# Minibinder mutations against a DUF86 domain-containing protein

The target was a DUF86 domain-containing protein from Latescibacteria bacterium.

Target sequence: MVQVKELDRISSAIGDIERFFDDMSRMRICEEVSEEDLKGFYAASMVLLAVINRAIDLANEVILLYGWEEPFSYAEAFRVLERQEVIDKDLCRRLVVLVRLRNFLSHEYHRATERDIRQACELIGSVREFVAAVEDWIKRYGGQ

Starting binder sequence: SSSFLSLFASSSSSSLARWLARFVARSVRSGDEDEDEAIEEAMEVLDEDEQELFLYLFEEEMR

Predicted complex (target, then binder):
């Protein structure tokens, strides 16, 4: 049975992700990454973390909607979706790298470097691809 | 050898492997991750050429 609440939470997660990408554009997050600009560096860290966290939330809501196996980790959430063919292997790989970056930024941010943030910036477009894949899946298979 | 060195010439595909080798080495040295598990997880996100470069660079970082 399709739950209206899961569809609402999926829609909310997608909207939040889109808003964060708008914020990134306005703040030029991935255009000027420098450790010497501490305000910019921490702002980039926070917004990238927010985007990745909401992508994880979106993955978990999709899993719940379709009654698939509960993932044992954030990375496994994307692997469940790859096994179900919501996303392909290449996209899953990139999202799992973003999970590793998210774990690092959450716990070890004081050791994060300009290079770490640039790597996140190079991969963050994968979250847009993920949103598109979820939207296409739901359009194709409905909320079931 | 020379085939291994040619992997360093592939700049775009090697970028992820180079970053990941340093990233994983940092995490293992600090005790945040088990080495075998961290290597296995890294290998899952890399293609065959990237895996070869990752292992070489990781060994260098851990010396």
């Amino acid at each position: 049975m399709v739950q209206v609440k899961e569809l609402d939470r999926i829609s909310s997660a997608i909207g939040d992700i889109e808003r964060f990408f708008d914020d990134m554009s306005r703040m030029r997050i991935c255009e000027e990454v420098s450790e010497e600009d501490l305000k910019g560096f921490y702002a980039a860290s926070m917004v990238l973390l927010a985007v990745i966290n909401r992508a994880i939330d979106l993955a978990n809501e999709v899993i719940l909607l379709y009654g698939w196996e509960e993932p044992f980790s954030y990375a496994e959430a994307f692997r469940v979706l790859e096994r179900q063919e919501v996303i392909d292997k290449d996209l899953c790989r990139r999202l799992v790298v973003l999970v590793r970056l998210r774990n690092f930024l959450s716990h070890e941010y004081h050791r994060a470097t300009e290079r770490d943030i640039r790597q996140a910036c190079e991969l963050i477009g994968s979250v847009r691809e993920f949103v598109a894949a979820v939207e296409d899946w739901i359009k194709r298979y409905g909320g079931q | 050898s020379s085939s291994f060195l040619s992997l360093f010439a592939s700049s775009s595909s090697s970028s992820l492997a180079r970053w990941l080798a340093r990233f994983v080495a940092r995490s293992v040295r600090s005790g945040d991750e088990d080495e075998d598990e961290a290597i296995e997880e890294a290998m899952e996100v890399l293609d065959e050429d990237e895996q070869e470069l990752f292992l070489y660079l990781f060994e260098e970082e851990m010396r």

All structures, and all gains, losses and ties in affinity described here, were computed rather than measured.

## Variant 1: Leu46→Pro

Leu46, in a binder loop, only grazed the target's Arg93. With proline there, predicted affinity fell relative to the starting design, which remained the template. No reliable binding pose emerged, perhaps because proline constrained the backbone just after helix 2.

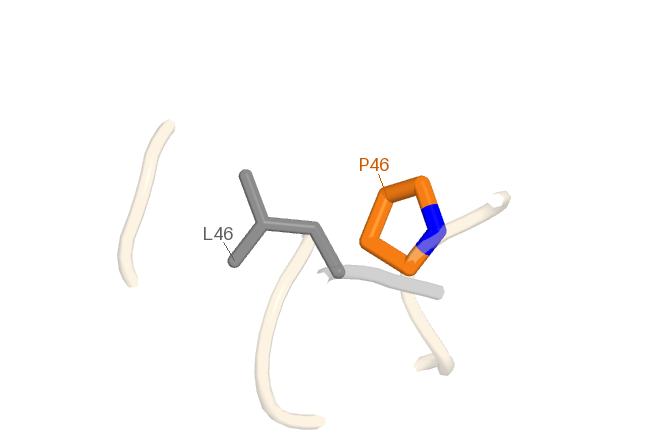
Leu46→Pro overlaid on the template's pose, with the old side chain gray and the new one orange; target residues, blue in these close-ups, are too distant to appear. Dashes in these pictures mark polar contacts in a single prediction; the discussion ignores those that don't recur across predictions.

## Variant 2: Phe8→Leu

Phe8, in binder helix 1, had no persistent contact with the target. Predicted affinity was essentially unchanged, and the template was kept. Leucine made no lasting contact either, suggesting that this position contributed little to the interface.

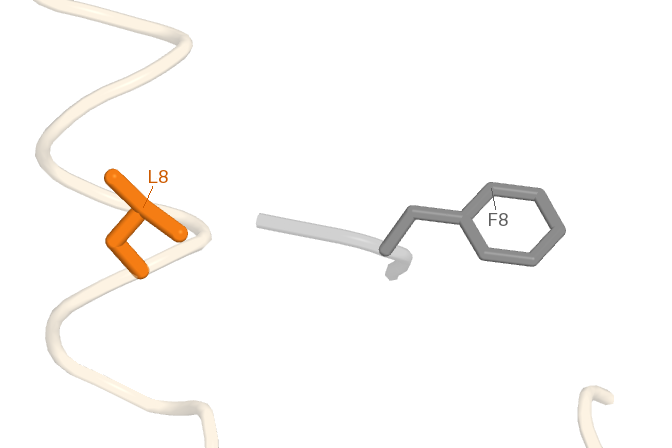
Phe8→Leu, with the old binder overlaid on the new pose and no target residue near enough to draw.

## Variant 3: Phe23→Met and Glu41→Arg

In helix 1, Phe23 rested against the target's Arg100 and Phe104, while Glu41 in helix 2 formed a salt bridge with that same arginine. The variant was expected to be a weaker binder, and its placement was uncertain. A positive charge near Arg100 may have been repelled, but the two mutations' effects could not be separated.

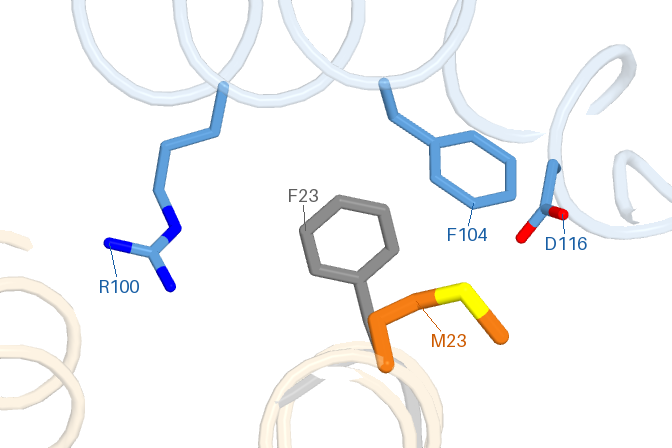
Phe23→Met overlaid on the template's pose, beside target Arg100, Phe104 and Asp116.

## Variant 4: Val24→Pro

Val24, in helix 1, made only slight contact with the target's Arg100. The proline variant was predicted to bind more weakly and could not be placed reliably. Proline lacks the amide hydrogen needed for helical hydrogen bonding, so it probably distorted the helix.

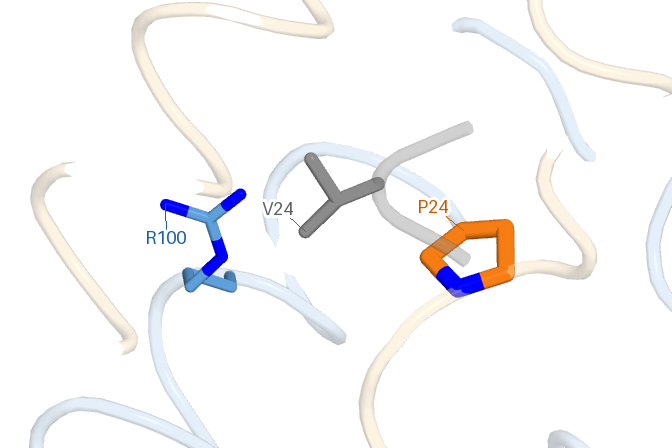
Val24→Pro overlaid on the template's pose, near target Arg100.

## Variant 5: Trp19→Phe and Asp32→Lys

Trp19, in helix 1, lay against the target's Val97, Leu101, Arg115 and Gln119 and hydrogen-bonded to Asp116. The binder's loop residue Asp32 paired with target Arg111, though it also sat near the like-charged Glu108. Predicted affinity fell, and no dependable pose was found. Phenylalanine cannot donate tryptophan's hydrogen bond, and lysine cannot pair with arginine, so either mutation could have contributed.

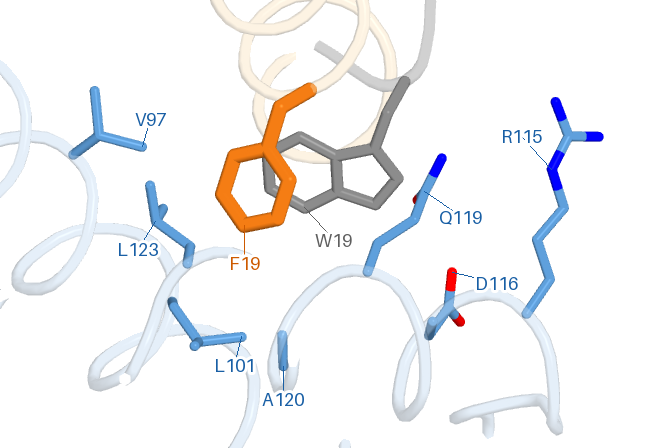
Trp19→Phe among target residues including Val97, Leu101, Arg115, Asp116 and Gln119.

## Variant 6: Leu16→Tyr

Leu16, in helix 1, brushed the target's Val97 and Gln119. Tyrosine gave what was expected to be a weaker binder. The pose was uncertain, but the larger, rigid ring may have fitted poorly there.

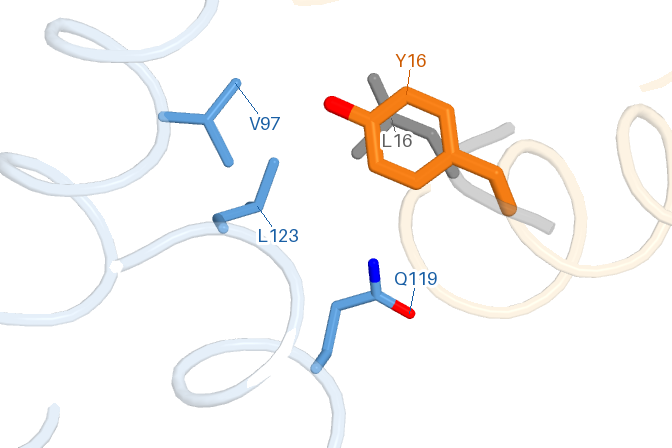
Leu16→Tyr near target Val97, Gln119 and Leu123.

## Variant 7: Leu20→Met

Leu20, in helix 1, had only marginal contact with the target's Arg100. Predicted affinity rose, and this variant became the template. Met20 settled against target Val97, although binder Val45 lost its packing with Arg93. The longer, flexible side chain probably reached nonpolar surface that branched leucine could not.

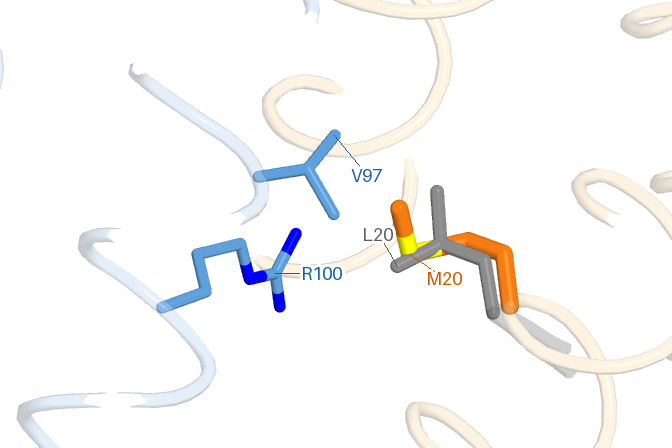
Leu20→Met with target Val97 and Arg100.

## Variant 8: Arg26→Phe

Arg26, in helix 1, lay along the target's Phe104 and formed a salt bridge with Asp116. The variant was predicted to bind much more weakly, with no trustworthy pose. A ring could in principle pack against Phe104, but it offers Asp116 no charged partner, which likely explained the loss.

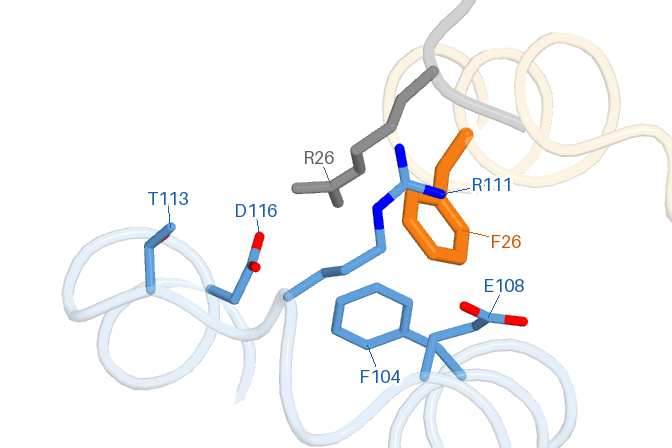
Arg26→Phe near target residues including Phe104, Arg111 and Asp116.

## Variant 9: Trp19→Ala and Asp47→Tyr

Trp19 spanned the target's Val97, Leu101, Arg115 and Gln119 and bonded to Asp116, whereas the binder's loop residue Asp47 just reached target Arg93. Together these mutations made predicted affinity fall. Tyr47 packed against target Lys89 and Arg93, but Ala19 only skimmed Val97, Gln119 and Leu123. Salt bridges to target Arg111 and Arg79 also disappeared. Removing the large ring plausibly cost more than tyrosine supplied, though neither mutation was made alone.

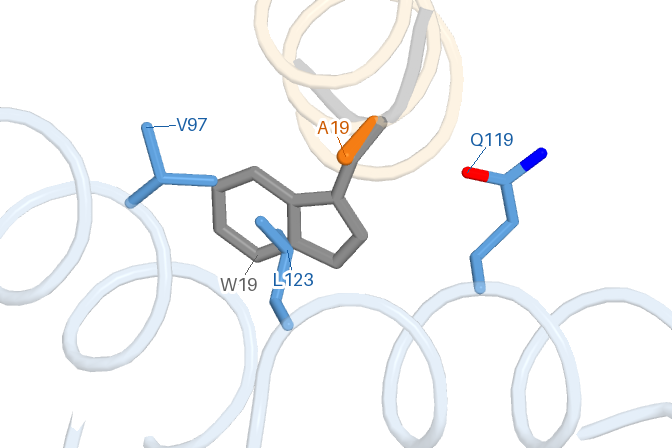
Trp19→Ala, with the old binder overlaid on the new pose, near target Val97, Gln119 and Leu123.

## Variant 10: Arg22→His and Asp47→Thr

Arg22, in helix 1, pressed against the target's Arg115, bringing two positive charges together, and Asp47 lightly touched target Arg93. The double mutant was predicted to bind more tightly and became the template. His22 kept the packing with Arg115, and binder Arg18 gained a backbone hydrogen bond to that residue. Thr47 remained peripheral. Mostly neutral histidine may have relieved repulsion, but a contribution from threonine could not be excluded.

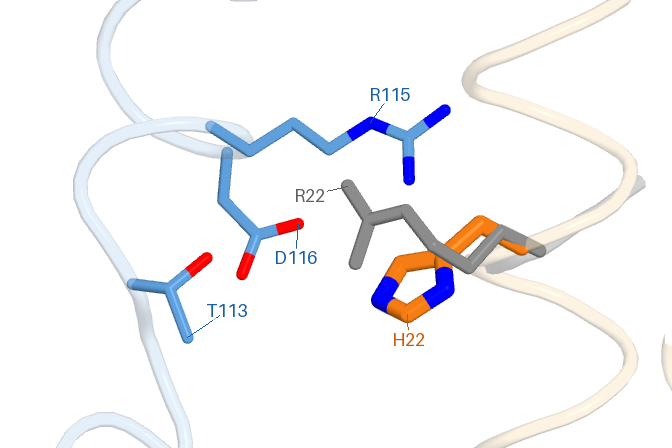
Arg22→His beside target Thr113, Arg115 and Asp116.

## Variant 11: Trp19→Phe and Arg63→Ala

In this template, Trp19 contacted the target's Leu101, Arg115 and Gln119 and still bonded to Asp116. Arg63, the binder's last residue, had no regular target partner. The variant was expected to be a weaker binder. Phe19 lay against target Gln119, Glu122 and Leu123 without the Asp116 bond, and hydrogen bonds from binder Ser15, Arg18 and Ser30 vanished. Ala63 stayed out of contact, making position 19 the likelier cause.

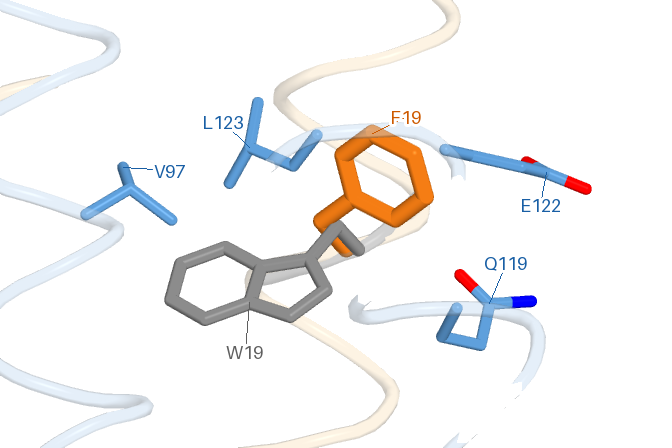
Trp19→Phe, with the old binder overlaid on the new pose, near target Val97, Gln119, Glu122 and Leu123.

## Variant 12: His22→Tyr and Thr47→Val

His22 leaned on the target's Arg115, and Thr47 grazed its Arg93. Predicted affinity fell. Tyr22 touched target Arg115, Asp116 and Gln119 and hydrogen-bonded to Asp116, while Val47 remained marginal. However, the binder shifted, losing Trp19's contact with Leu101 and the hydrogen bonds made by Ser15 and Arg18. The bulkier ring may have won local contacts at the expense of the overall fit, although its effect was not isolated.

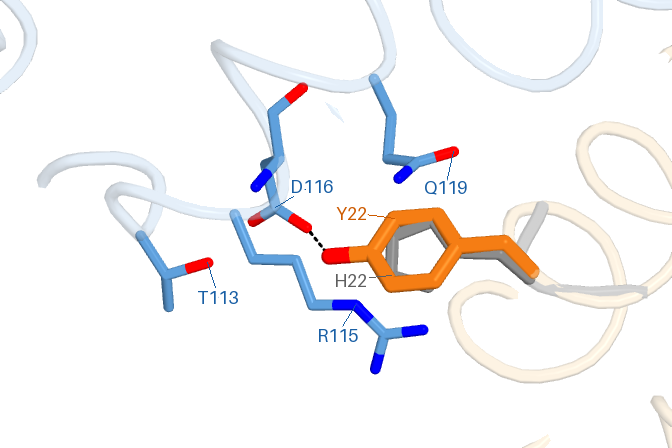
His22→Tyr, with the old binder overlaid on the new pose, beside target Thr113, Arg115, Asp116 and Gln119.

## Variant 13: Trp19→Phe

Trp19, with its packing against target Leu101, Arg115 and Gln119 and its bond to Asp116, was here mutated alone. The variant was predicted to bind more weakly. Phe19 contacted target Val97, Leu101, Gln119 and Leu123, but neither Arg115 nor Asp116. Binder Ser15, Arg18 and Ser30 again lost their hydrogen bonds. Aromatic character alone was apparently insufficient: tryptophan's size and ring NH probably helped position the whole helix.

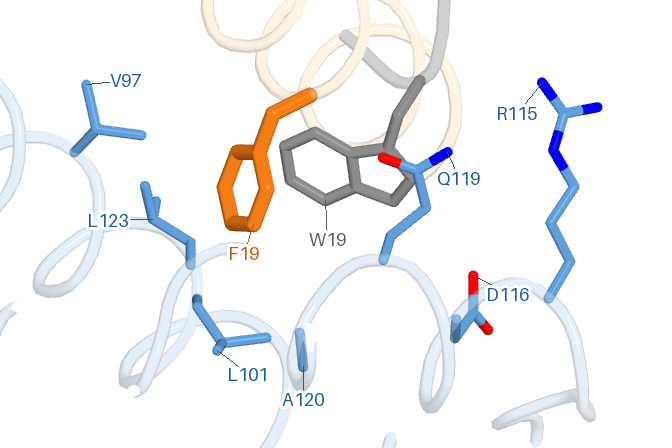
Trp19→Phe among target residues including Val97, Leu101, Asp116, Gln119 and Leu123.

## Variant 14: Trp19→Tyr and Glu44→Asp

Trp19 supplied packing and a hydrogen bond to target Asp116, while Glu44 in helix 2 formed a salt bridge with target Arg79. Predicted affinity fell sharply, and the binder had no convincing placement. Tyrosine's hydrogen-bond donor sits differently from tryptophan's, and aspartate has less reach than glutamate, so both interactions may have suffered.

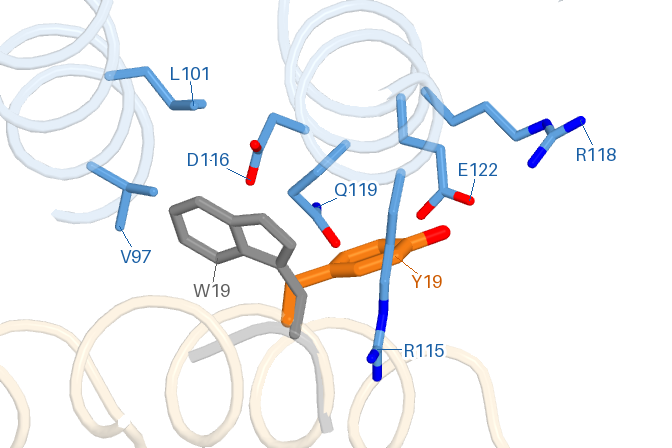
Trp19→Tyr overlaid on the template's pose, among target residues including Leu101, Arg115, Asp116 and Gln119.

## Variant 15: Glu41→Arg

Glu41 formed a salt bridge with the target's Arg100. Reversing this charge alone produced what was expected to be a much weaker binder, without a reliable pose. Repulsion between the two arginines was the likely reason, and it may also have operated in variant 3.

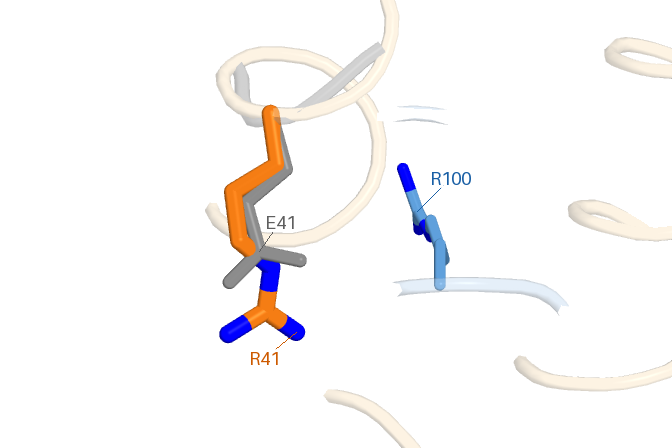
Glu41→Arg overlaid on the template's pose, near target Arg100.

## Variant 16: Ser30→Phe and Glu33→Asp

Ser30, in helix 1, hydrogen-bonded to the target's Arg111, and the binder's loop residue Glu33 paired with target Arg100. This combination was predicted to bind far more weakly. Asp33 retained the salt bridge, and Phe30 lay against target Phe104, Glu108 and Arg111. Yet the binder moved, losing the same Ser15, Arg18 and Trp19 contacts as in variant 12. Either the bulky ring or the shorter acid could have displaced it.

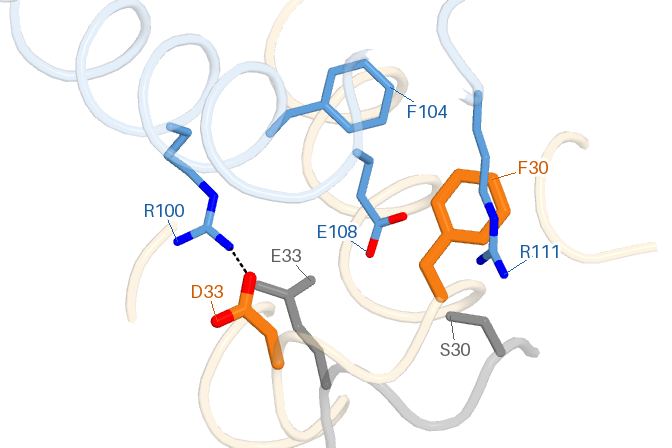
Ser30→Phe and Glu33→Asp with target Arg100, Phe104, Glu108 and Arg111.

## Variant 17: Phe23→Asn

Phe23 rested against the target's Arg100 and Phe104. With asparagine, predicted affinity rose substantially, and the mutation was kept. Asn23 still touched Phe104 and hydrogen-bonded to both Arg100 and Asp116, probably because its amide can both accept and donate hydrogen bonds. Binder Trp19 and Met20 now packed against Arg100, and Leu16 replaced Met20 against Val97. The gain came despite losing Glu41's salt bridge and Arg26's contact with Phe104.

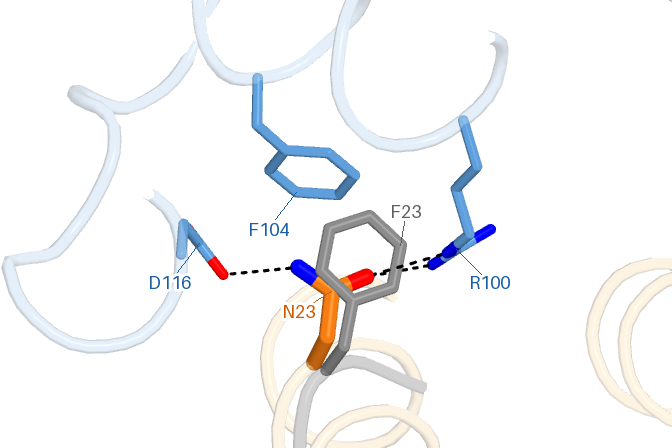
Phe23→Asn with target Arg100, Phe104 and Asp116.

## The final design

Variant 17 was the best overall, carrying Leu20→Met, Arg22→His, Phe23→Asn and Asp47→Thr. It was predicted to bind far more tightly than the starting design, and its interface was modelled with confidence.

Final binder sequence: SSSFLSLFASSSSSSLARWMAHNVARSVRSGDEDEDEAIEEAMEVLTEDEQELFLYLFEEEMR

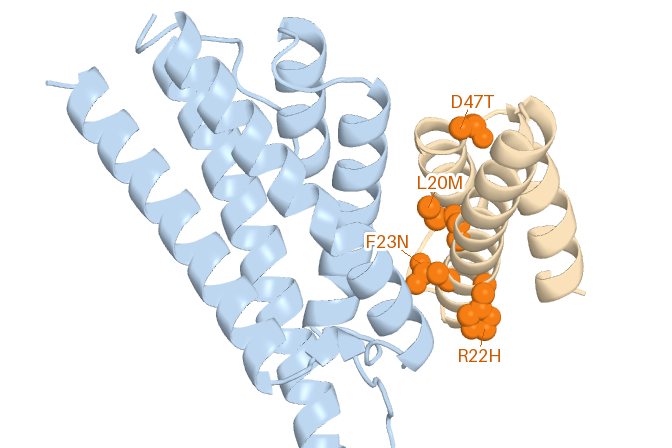
The final complex, with the target pale blue, the binder pale orange and the mutated side chains as orange spheres.

## What the predictions favored

Binder helix 1 carried most of the interface. The predictions favored tryptophan at 19, covering target Val97, Arg100, Leu101, Arg115 and Gln119, with leucine at 16 and flexible methionine at 20 alongside. Target Asp116 was met by the polar groups of Trp19, Asn23 and Arg26. At 23, a small amide bridging Arg100 and Asp116 was strongly preferred to phenylalanine. Histidine at 22 appeared to suit target Arg115, though it arrived together with Thr47.

Around this core, binder Glu33 and Glu44 paired with target Arg100 and Arg79, Ser15 and Asp32 hydrogen-bonded to Glu122 and His110, and Val45 covered Val96 and Val97.

The predictions argued against replacing Trp19 or Arg26, against proline at 24 or 46, and against tyrosine at 16. At 41, avoiding a positive charge seemed more important than keeping the salt bridge. Large rings at 22 and 30, each tried only with a second mutation, added contacts but accompanied a shifted pose and lower predicted affinity.